A nanobody against a bacterial response regulator: sequential changes at the interface

The target is a response regulator from Bacteria, and the sequence shown may be only one domain of it: MNSINLLIVDDEKRFLSTAKRLLDKRGMDTTICSNGPDALKILEECSIDVVLLDIKMPGGIDGMELLRRIRQERPDIEVILLTGHVSVESAVEGLKLGAFDYLLKPLTISEIQAKVEEAFARKQTKKEVARREEVDEGTDRPLTAGTRSTG
The binder is a nanobody, and its starting sequence is: QVQLVESGGGSVQAGGSLRLSCAASGTTSGINSMGWFRQAPGKEREGVAALITEDGNTYYADSVKGRFTVSLDNAKNTVYLQMNSLKPEDTALYYCAATRRRSDFLLEPEEYSYWGQGTQVTVSA

The two are predicted to dock like this:
């Protein structure tokens, strides 16, 4: 069984280190970073299935802009927003931009794990449907005398 | 400094109920959250239930949701854990804990600075 490749983006280093430790103990393969530019670099260089993304980050690319970039450039990656109580309106906006869901801080590590697993399951369902459609399309064009396939 | 004293533990048969109390004393202003933790023999200490003192929001381990209720009496600086529909798996030493630091992970023991001595809860099959 393969672990979920998780990226957590949050400007609070204590949150990042604690979350990584706890989620890795629960079988995740967790990568952490504290800003948008580093997150984009990780997304280009590493295989990431799910992103946990803090909406409010000082400096650089903010969380909403990073969400927009991921959803446009890497729609295969599911994004879960993290927000404090005063940022709920921004979380609703993030859902409209295509985030999978949001979570409110403070929270339990079990809540994070469950939401990440839900997001990963949706990702895998989309991937399986797309794979079947490619196979069925190719299979429906039989190679009588060695012809006809889609590439 | 904050002192926490638990009470209300005991023995009960499965399906029964107990109510734990944790009285906080000392310099209790500035406590951000309070919670209940438990440790069964041979297991690590685990979070059971917690609340944020300012707004009263509560958080529960999945294993106790719907059966346990945490609450706070600000006038008495006392946090309670109402435990209903008890199971043998709930048998453990129950600790009260508190912290002044804002914590994002309310059921993780390392987020808490003040601890009580614990009260034993034993649930018979």
């Amino acid at each position: 069984m393969n672990s979920i490749n998780l990226l957590i983006v949050d400007d609070e280093k204590r949150f990042l280190s604690t979350a990584k430790r706890l989620l890795d103990k629960r079988g995740m393969d967790t990568t952490i970073c504290s800003n948008g530019p580093d997150a984009l670099k990780i997304l280009e260089e590493c295989s990431i299935d799910v992103v946990l993304l803090d909406i409010k980050m000082p400096g650089g690319i903010d969380g909403m802009e990073l969400l927009r970039r991921i959803r446009q450039e890497r729609p295969d990656i599911e994004v879960i927003l993290l927000t404090g109580h005063v940022s709920v309106e921004s979380a609703v906006e993030g859902l409209k931009l295509g985030a999978f869901d949001y979570l409110l801080k403070p929270l339990t590590i079990s809540e994070i794990q469950a939401k990440v697993e839900e997001a990963f399951a949706r990702k895998q369902t989309k991937k399986e449907v797309a794979r079947r459609e490619e196979v069925d399309e190719g299979t429906d064009r039989p190679l009588t005398a060695g012809t006809r396939s889609t590439g | 400094q904050v002192q926490l004293v638990e009470s209300g533990g005991g023995s009960v048969q499965a399906g029964g109920s107990l109510r734990l109390s944790c009285a906080a004393s000392g310099t209790t202003s500035g406590i951000n959250s309070m919670g209940w933790f438990r440790q069964a023999p041979g297991k690590e200490r685990e979070g059971v239930a917690a609340l944020i003192t300012e707004d009263g929001n509560t958080y529960y381990a999945d294993s106790v949701k719907g059966r346990f209720t945490v609450s706070l009496d600000n006038a008495k600086n006392t946090v309670y854990l109402q435990m209903n529909s008890l199971k043998p798996e709930d048998t453990a030493l129950y600790y009260c804990a508190a912290t002044r630091r804002r914590s994002d992970f309310l059921l993780e023991p390392e987020e808490y600075s003040y601890w009580g001595q614990g009260t034993q809860v034993t649930v018979s099959a």
Both the structures and the verdicts on whether a change strengthens, weakens or preserves binding are computed; none of them is measured.

The first round makes one change to the starting design, F105→Y, in CDR3 (numbering runs sequentially along each chain). In the starting model, F105 lies against F15, T18 and A19 on one target helix and I109 and I112 on another, a largely nonpolar surface. Predicted affinity decreases sharply, and the starting design stays the running best. The model no longer settles on a placement for the loop, so no new contacts can be read. The added hydroxyl may be poorly accommodated among these neighbours in this version of the loop.

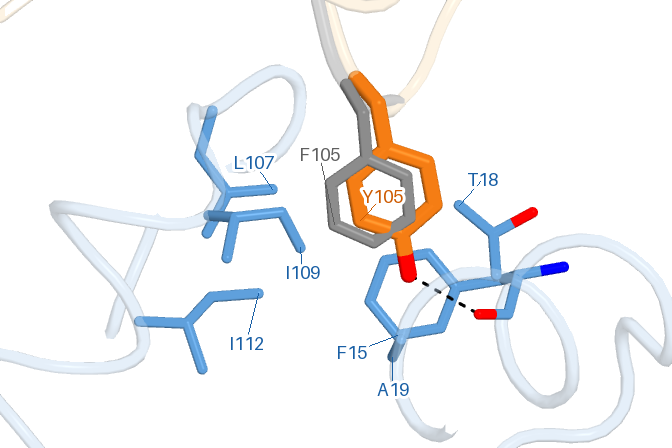
Close-up of F105→Y, with the old side chain in gray, the new one in orange and target residues F15, T18, A19, L107, I109 and I112 in blue. These views use one predicted model apiece and draw its polar contacts as dashes; the description keeps to bonds found in a majority of the models.

The second round combines D104→N and L106→F, on either side of F105. D104 touches the target's F15 and K105, sits near the like-charged E12, and shares a backbone-to-backbone hydrogen bond with the target's L107. L106 rests on the target's P106. With both changes, predicted affinity decreases sharply, and neither is kept. Again no dependable placement emerges. The pair was tried only together, so the loss cannot be assigned to either one, and the contacts offer no explanation.

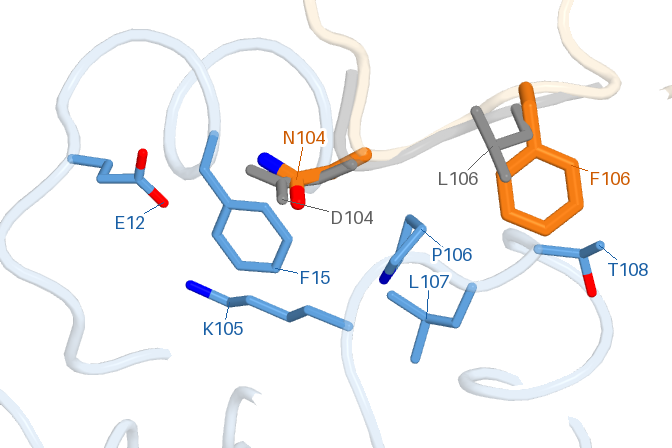
Close-up of D104→N and L106→F with target residues E12, F15, K105, P106, L107 and T108.

Next comes S103→L, also in CDR3. S103 makes only marginal contact with the target, at P106. Predicted affinity increases, and L103 is carried forward in the new running best. The leucine itself touches the target no more than the serine did. The gains appear elsewhere: Y59 and F105 now reach the target's L107, and E108 forms a salt bridge with the target's R26. The larger, nonpolar side chain may act indirectly, by favouring a loop shape that suits its neighbours, though the contacts do not prove this.

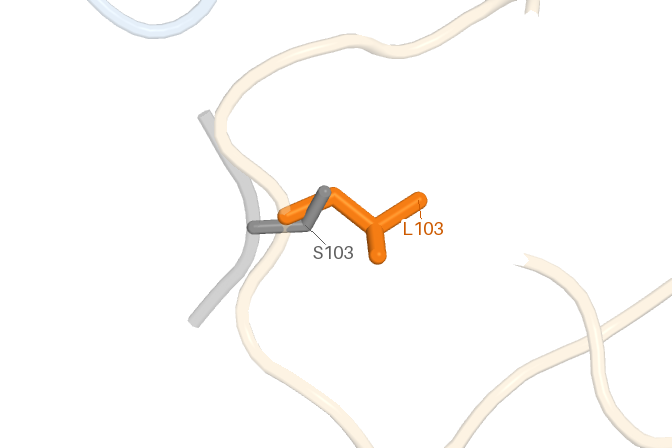
Close-up of S103→L; no target residue is close enough to be drawn.

The following round returns to position 104 with D104→F. In the running best, D104 still lies near the target's E12, touches F15 and keeps its backbone hydrogen bond to L107. Predicted affinity is essentially unchanged, so the running best keeps D104. F104 contacts the target's E12, R14 and F15 and preserves the backbone bond, while the backbone of R102 gains a hydrogen bond to R14. Against that, I52 and Y59 both lose P106, and Y59 also loses L107. Broader contact for the aromatic ring and losses in CDR2 plausibly cancel.

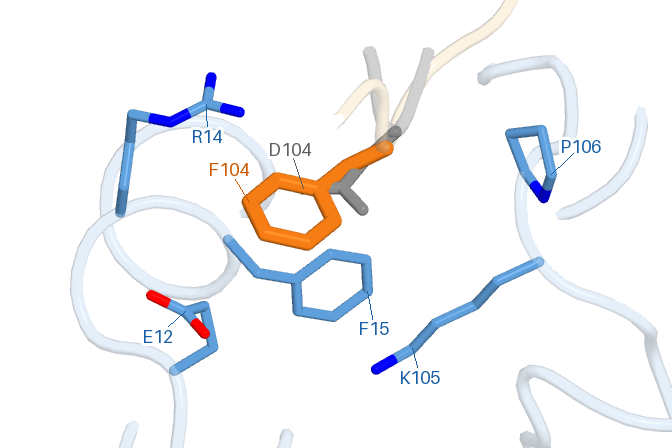
Close-up of D104→F with target residues E12, R14, F15, K105 and P106.

F105→L tests a smaller nonpolar side chain at 105. F105 now touches F15, T18, A19, L22, L107, I109 and I112 of the target. The change leaves predicted affinity about where it was, and F105 is retained. L105 keeps most of that surface but gives up L22 and I112. D104 gains a salt bridge with the target's K105, whereas Y59 loses L107 and E108 loses its salt bridge with R26. Leucine is still nonpolar, which probably explains why the smaller side chain is tolerated.

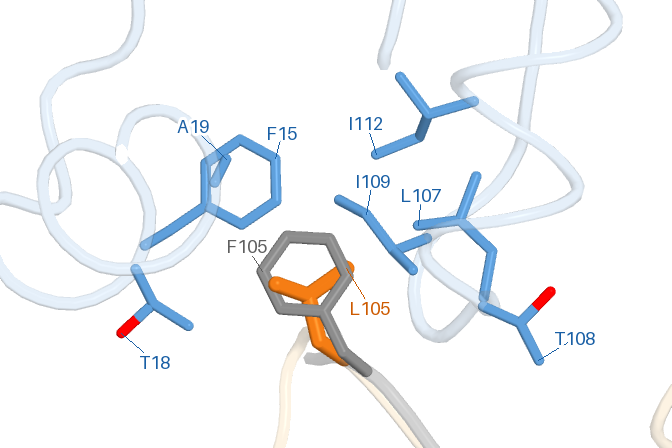
Close-up of F105→L with target residues F15, T18, A19, L107, T108, I109 and I112.

F105→G goes further and removes the side chain altogether, along with its potential contact with all seven of those target residues. This time predicted affinity decreases sharply, and the running best stands. The model finds no settled placement. The likely reason is simple: glycine has no side chain with which to cover the nonpolar surface.

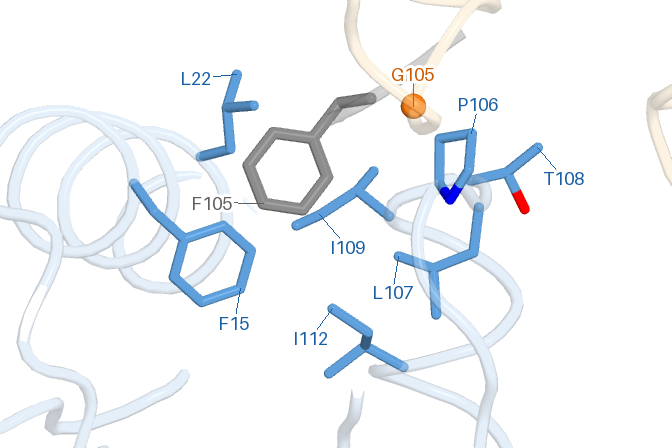
Close-up of F105→G, laid onto the earlier design's pose, with target residues F15, L22, P106, L107, T108, I109 and I112.

The next round pairs D104→A with F105→Q. The first removes an acidic side chain that sits near E12 and touches F15; the second puts a polar amide where the phenylalanine meets its seven target neighbours. Together they bring a sharp decrease in predicted affinity, and neither is adopted. No reliable placement results. A polar side chain on a mostly nonpolar surface is a plausible contributor, but the pair leaves the two effects unseparated.

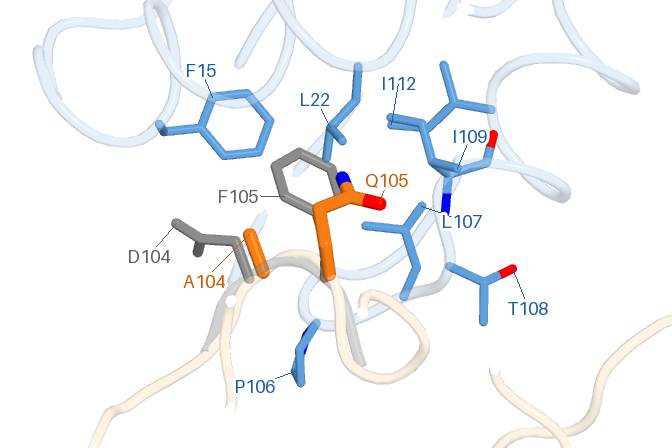
Close-up of D104→A and F105→Q, laid onto the earlier design's pose, with target residues F15, L22, P106, L107, T108, I109 and I112.

L103→M and E111→D are then made together. L103 has its marginal contact with the target's P106, while the binder's E111 forms salt bridges with R14 and R21 of the target. Predicted affinity again decreases sharply, leaving the running best as it was. M103 sits much as L103 did, and D111 keeps R14 but loses R21. Aspartate carries the same charge on a shorter side chain, which may cost the second salt bridge, yet the share of the loss due to each change remains unknown.

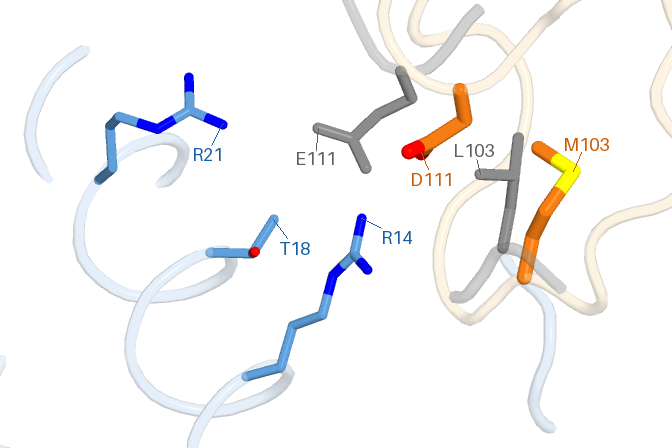
Close-up of L103→M and E111→D with target residues R14, T18 and R21.

Attention moves to the binder's L107, which rests against T108 in a loop of the target. The change is L107→H. Predicted affinity decreases sharply, so L107 stays. The model offers no trustworthy placement for the histidine. Its more polar ring may suit this position less well than a compact nonpolar side chain.

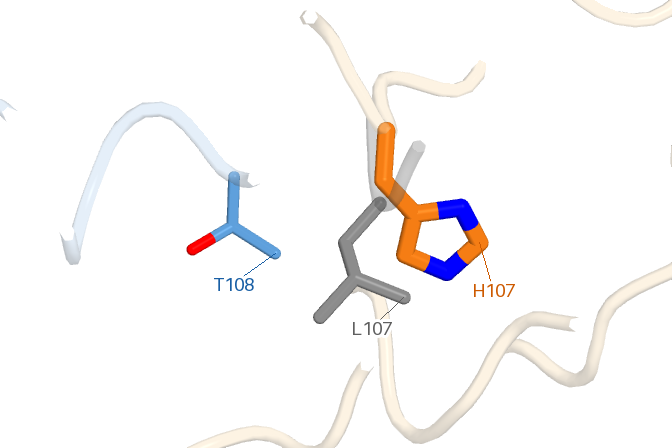
Close-up of L107→H, laid onto the earlier design's pose, with target residue T108.

The same binder position then receives a charge, L107→D, with the same starting contact at T108. Here too predicted affinity decreases sharply, and the change is dropped. D107 still touches T108, but Y59 loses both P106 and L107 of the target, and F105 loses L107. The negative charge, in place of a nonpolar side chain, probably disfavours the arrangement around it.

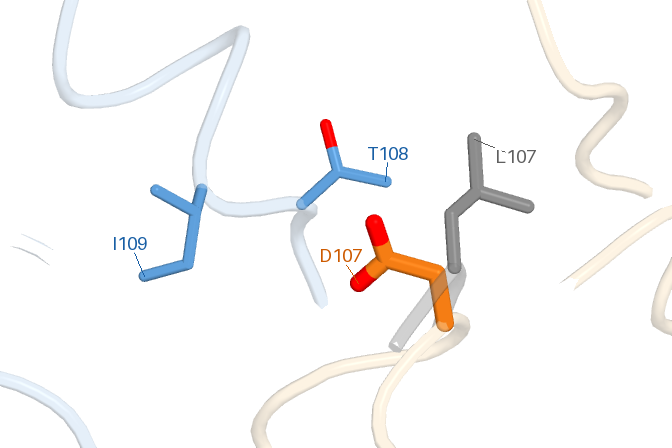
Close-up of L107→D with target residues T108 and I109.

Y59→G and R102→Y form the next pair. Y59, in CDR2, covers the target's P106 and L107; R102, in CDR3, has no steady contact with the target. The result is a sharp decrease in predicted affinity, and neither change is kept. G59 makes only slight contact with T108, and Y102 still finds no steady partner. F105 loses L22 and L107, and E108 loses R26, while D62 gains a hydrogen bond to S110. Losing the tyrosine's aromatic surface is a likely factor, but this round alone cannot separate it from the change at 102.

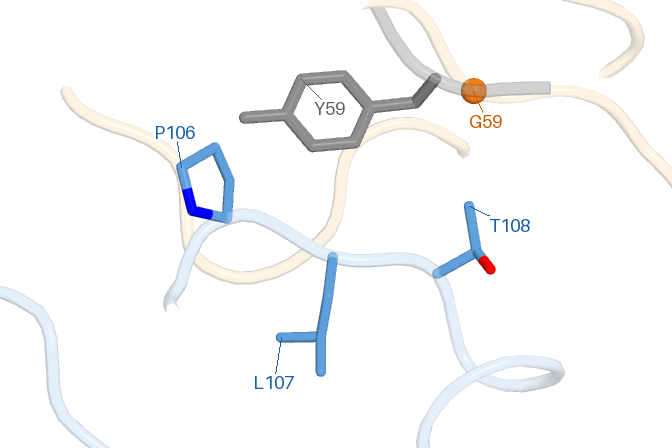
Close-up of Y59→G with target residues P106, L107 and T108.

I52→E and E110→S are also tried together. I52, in CDR2, rests on the target's P106, and E110 forms a salt bridge with R21. Predicted affinity decreases, though less severely than in the previous round, and the running best is unchanged. E52 has little contact left with P106, S110 replaces the salt bridge with a hydrogen bond to R21, and Y59 loses L107. A charge where a nonpolar side chain met proline and a lost charge pair opposite arginine could each contribute.

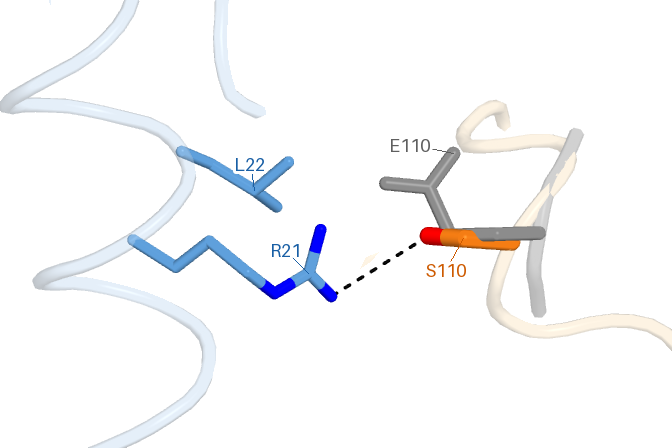
Close-up of E110→S with target residues R21 and L22.

Y59→G now appears alone, removing the ring that covers the target's P106 and L107. Predicted affinity decreases, but not as far as when R102→Y accompanied it. Y59 therefore stays. G59 again only grazes T108, F105 loses L107 and E108 loses R26. Lost aromatic surface is the probable cause, and the comparison hints that R102→Y adds a penalty of its own in that setting.

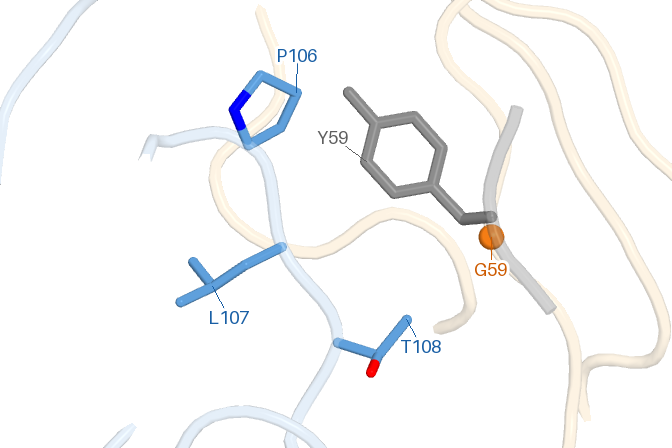
Close-up of Y59→G with target residues P106, L107 and T108.

The next round joins D104→F to L106→Y. D104 has the contacts described earlier: E12 nearby, F15, and the backbone bond to L107. L106 touches P106 and shares its own backbone-to-backbone hydrogen bond with the target's L107. Predicted affinity increases, and both changes enter the new running best. F104 covers E12, R14 and F15, and Y106 extends from P106 to L107 and T108; both backbone bonds survive. I52 loses P106, Y59 loses L107 and F105 loses L22. Since D104→F alone left the prediction unchanged, the gain appears to need Y106, whose larger aromatic side chain covers more of the target loop. Whether Y106 would suffice without F104 is untested.

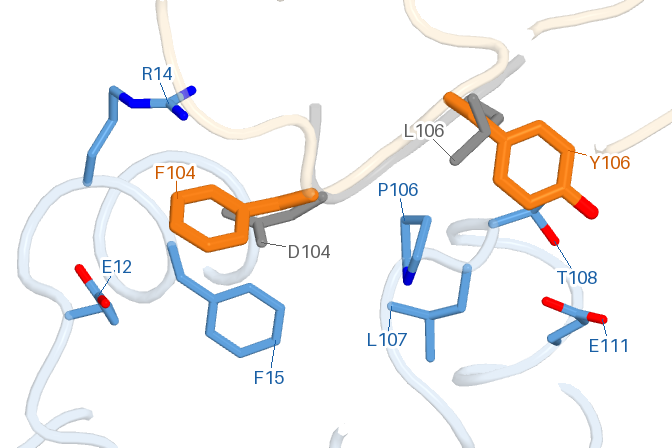
Close-up of D104→F and L106→Y with target residues E12, R14, F15, P106, L107, T108 and E111.

R101→Q follows. R101 touches the target's R14 despite their like charges. Predicted affinity holds steady, so R101 remains. Q101 keeps the contact and adds a hydrogen bond to R14. Relief from the like charges might be expected to help, but any benefit is too small to show, or is offset in ways the contacts do not reveal.

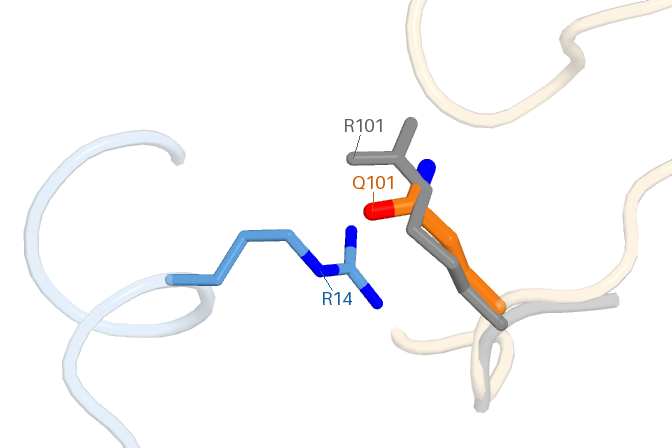
Close-up of R101→Q with target residue R14.

Y106→V is then combined with E108→K. Y106 covers P106, L107 and T108 of the target, and E108 touches L22. Predicted affinity decreases sharply, and neither change is carried forward. The loop has no dependable placement. Valine offers less surface than tyrosine, and lysine reverses the charge at 108, but the two effects cannot be told apart.

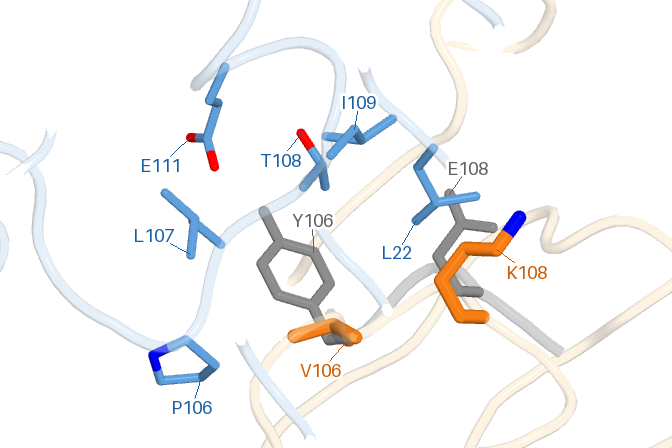
Close-up of Y106→V and E108→K with target residues L22, P106, L107, T108, I109 and E111.

A subtler change at the same position is Y106→F, which removes only the hydroxyl from the side chain covering P106, L107 and T108. Even so, predicted affinity decreases sharply, and Y106 is kept. F106 retains P106, L107 and the backbone bond but loses T108. Y59 also loses P106, and the binder's L107 loses T108. The polar hydroxyl therefore seems to matter here, although the contacts show no side-chain hydrogen bond that would say how.

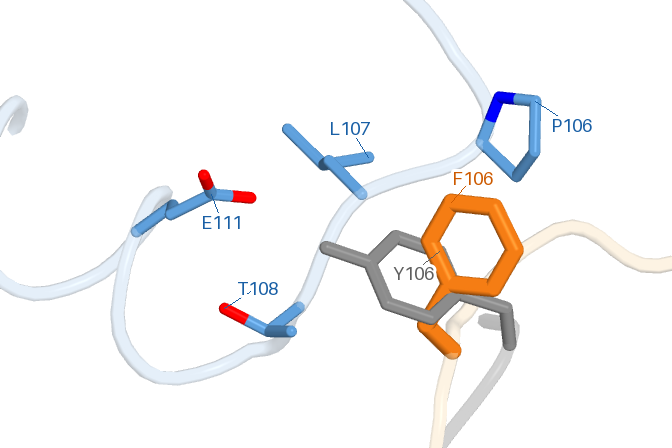
Close-up of Y106→F with target residues P106, L107, T108 and E111.

F105→Y is tried again, now beside L103, F104 and Y106. F105 touches F15, T18, A19, L107, I109 and I112 of the target. Predicted affinity is effectively level, and F105 is retained. Y105 loses I112 but gains a side-chain hydrogen bond to the backbone of F15, while E108 reaches I109. The new polar contact may offset the lost nonpolar one. The same change was strongly unfavourable in the starting design, so its effect depends on the surrounding loop.

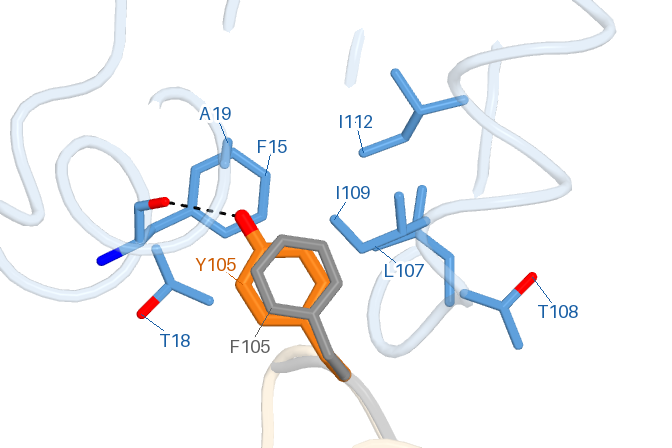
Close-up of F105→Y with target residues F15, T18, A19, L107, T108, I109 and I112.

The overall best is therefore the design carrying S103→L, D104→F and L106→Y, with a predicted affinity far above that of the starting design: QVQLVESGGGSVQAGGSLRLSCAASGTTSGINSMGWFRQAPGKEREGVAALITEDGNTYYADSVKGRFTVSLDNAKNTVYLQMNSLKPEDTALYYCAATRRRLFFYLEPEEYSYWGQGTQVTVSA

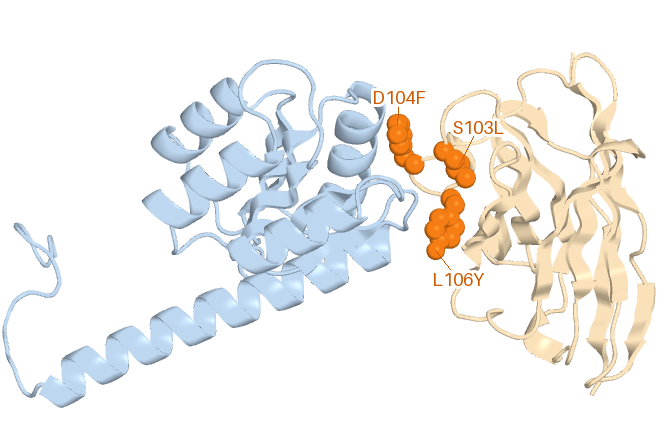
The whole final complex, with the target in pale blue, the binder in pale orange and the side chains that differ from the start as orange spheres.

Taken together, the predictions favor a binder whose CDR3 fills the nonpolar surface around F15, A19, I109 and I112 of the target. Position 105 is central: phenylalanine serves well, leucine is matched to it in one setting and tyrosine in another, and glycine is strongly disfavored. Glutamine fared badly too, but only alongside a second change.

Around the target's P106, L107 and T108, the predictions favor tyrosine at 106 when phenylalanine is at 104, and removing the hydroxyl at 106 is costly there. The binder's L107 should stay nonpolar, since histidine and aspartate both fail. Y59 is worth keeping for its aromatic surface. Leucine at 103 is preferred to serine, though its own contacts do not show why.

Near the target's R14 and R21, the acidic side chains at 110 and 111 make fitting charge pairs. Changes there coincided with losses, but always in company, so their individual worth is less certain. Position 101 is more permissive, accepting arginine or glutamine. What the predictions most clearly advise against is stripping away the side chain at 105 or 59, or placing a polar or charged one at 107.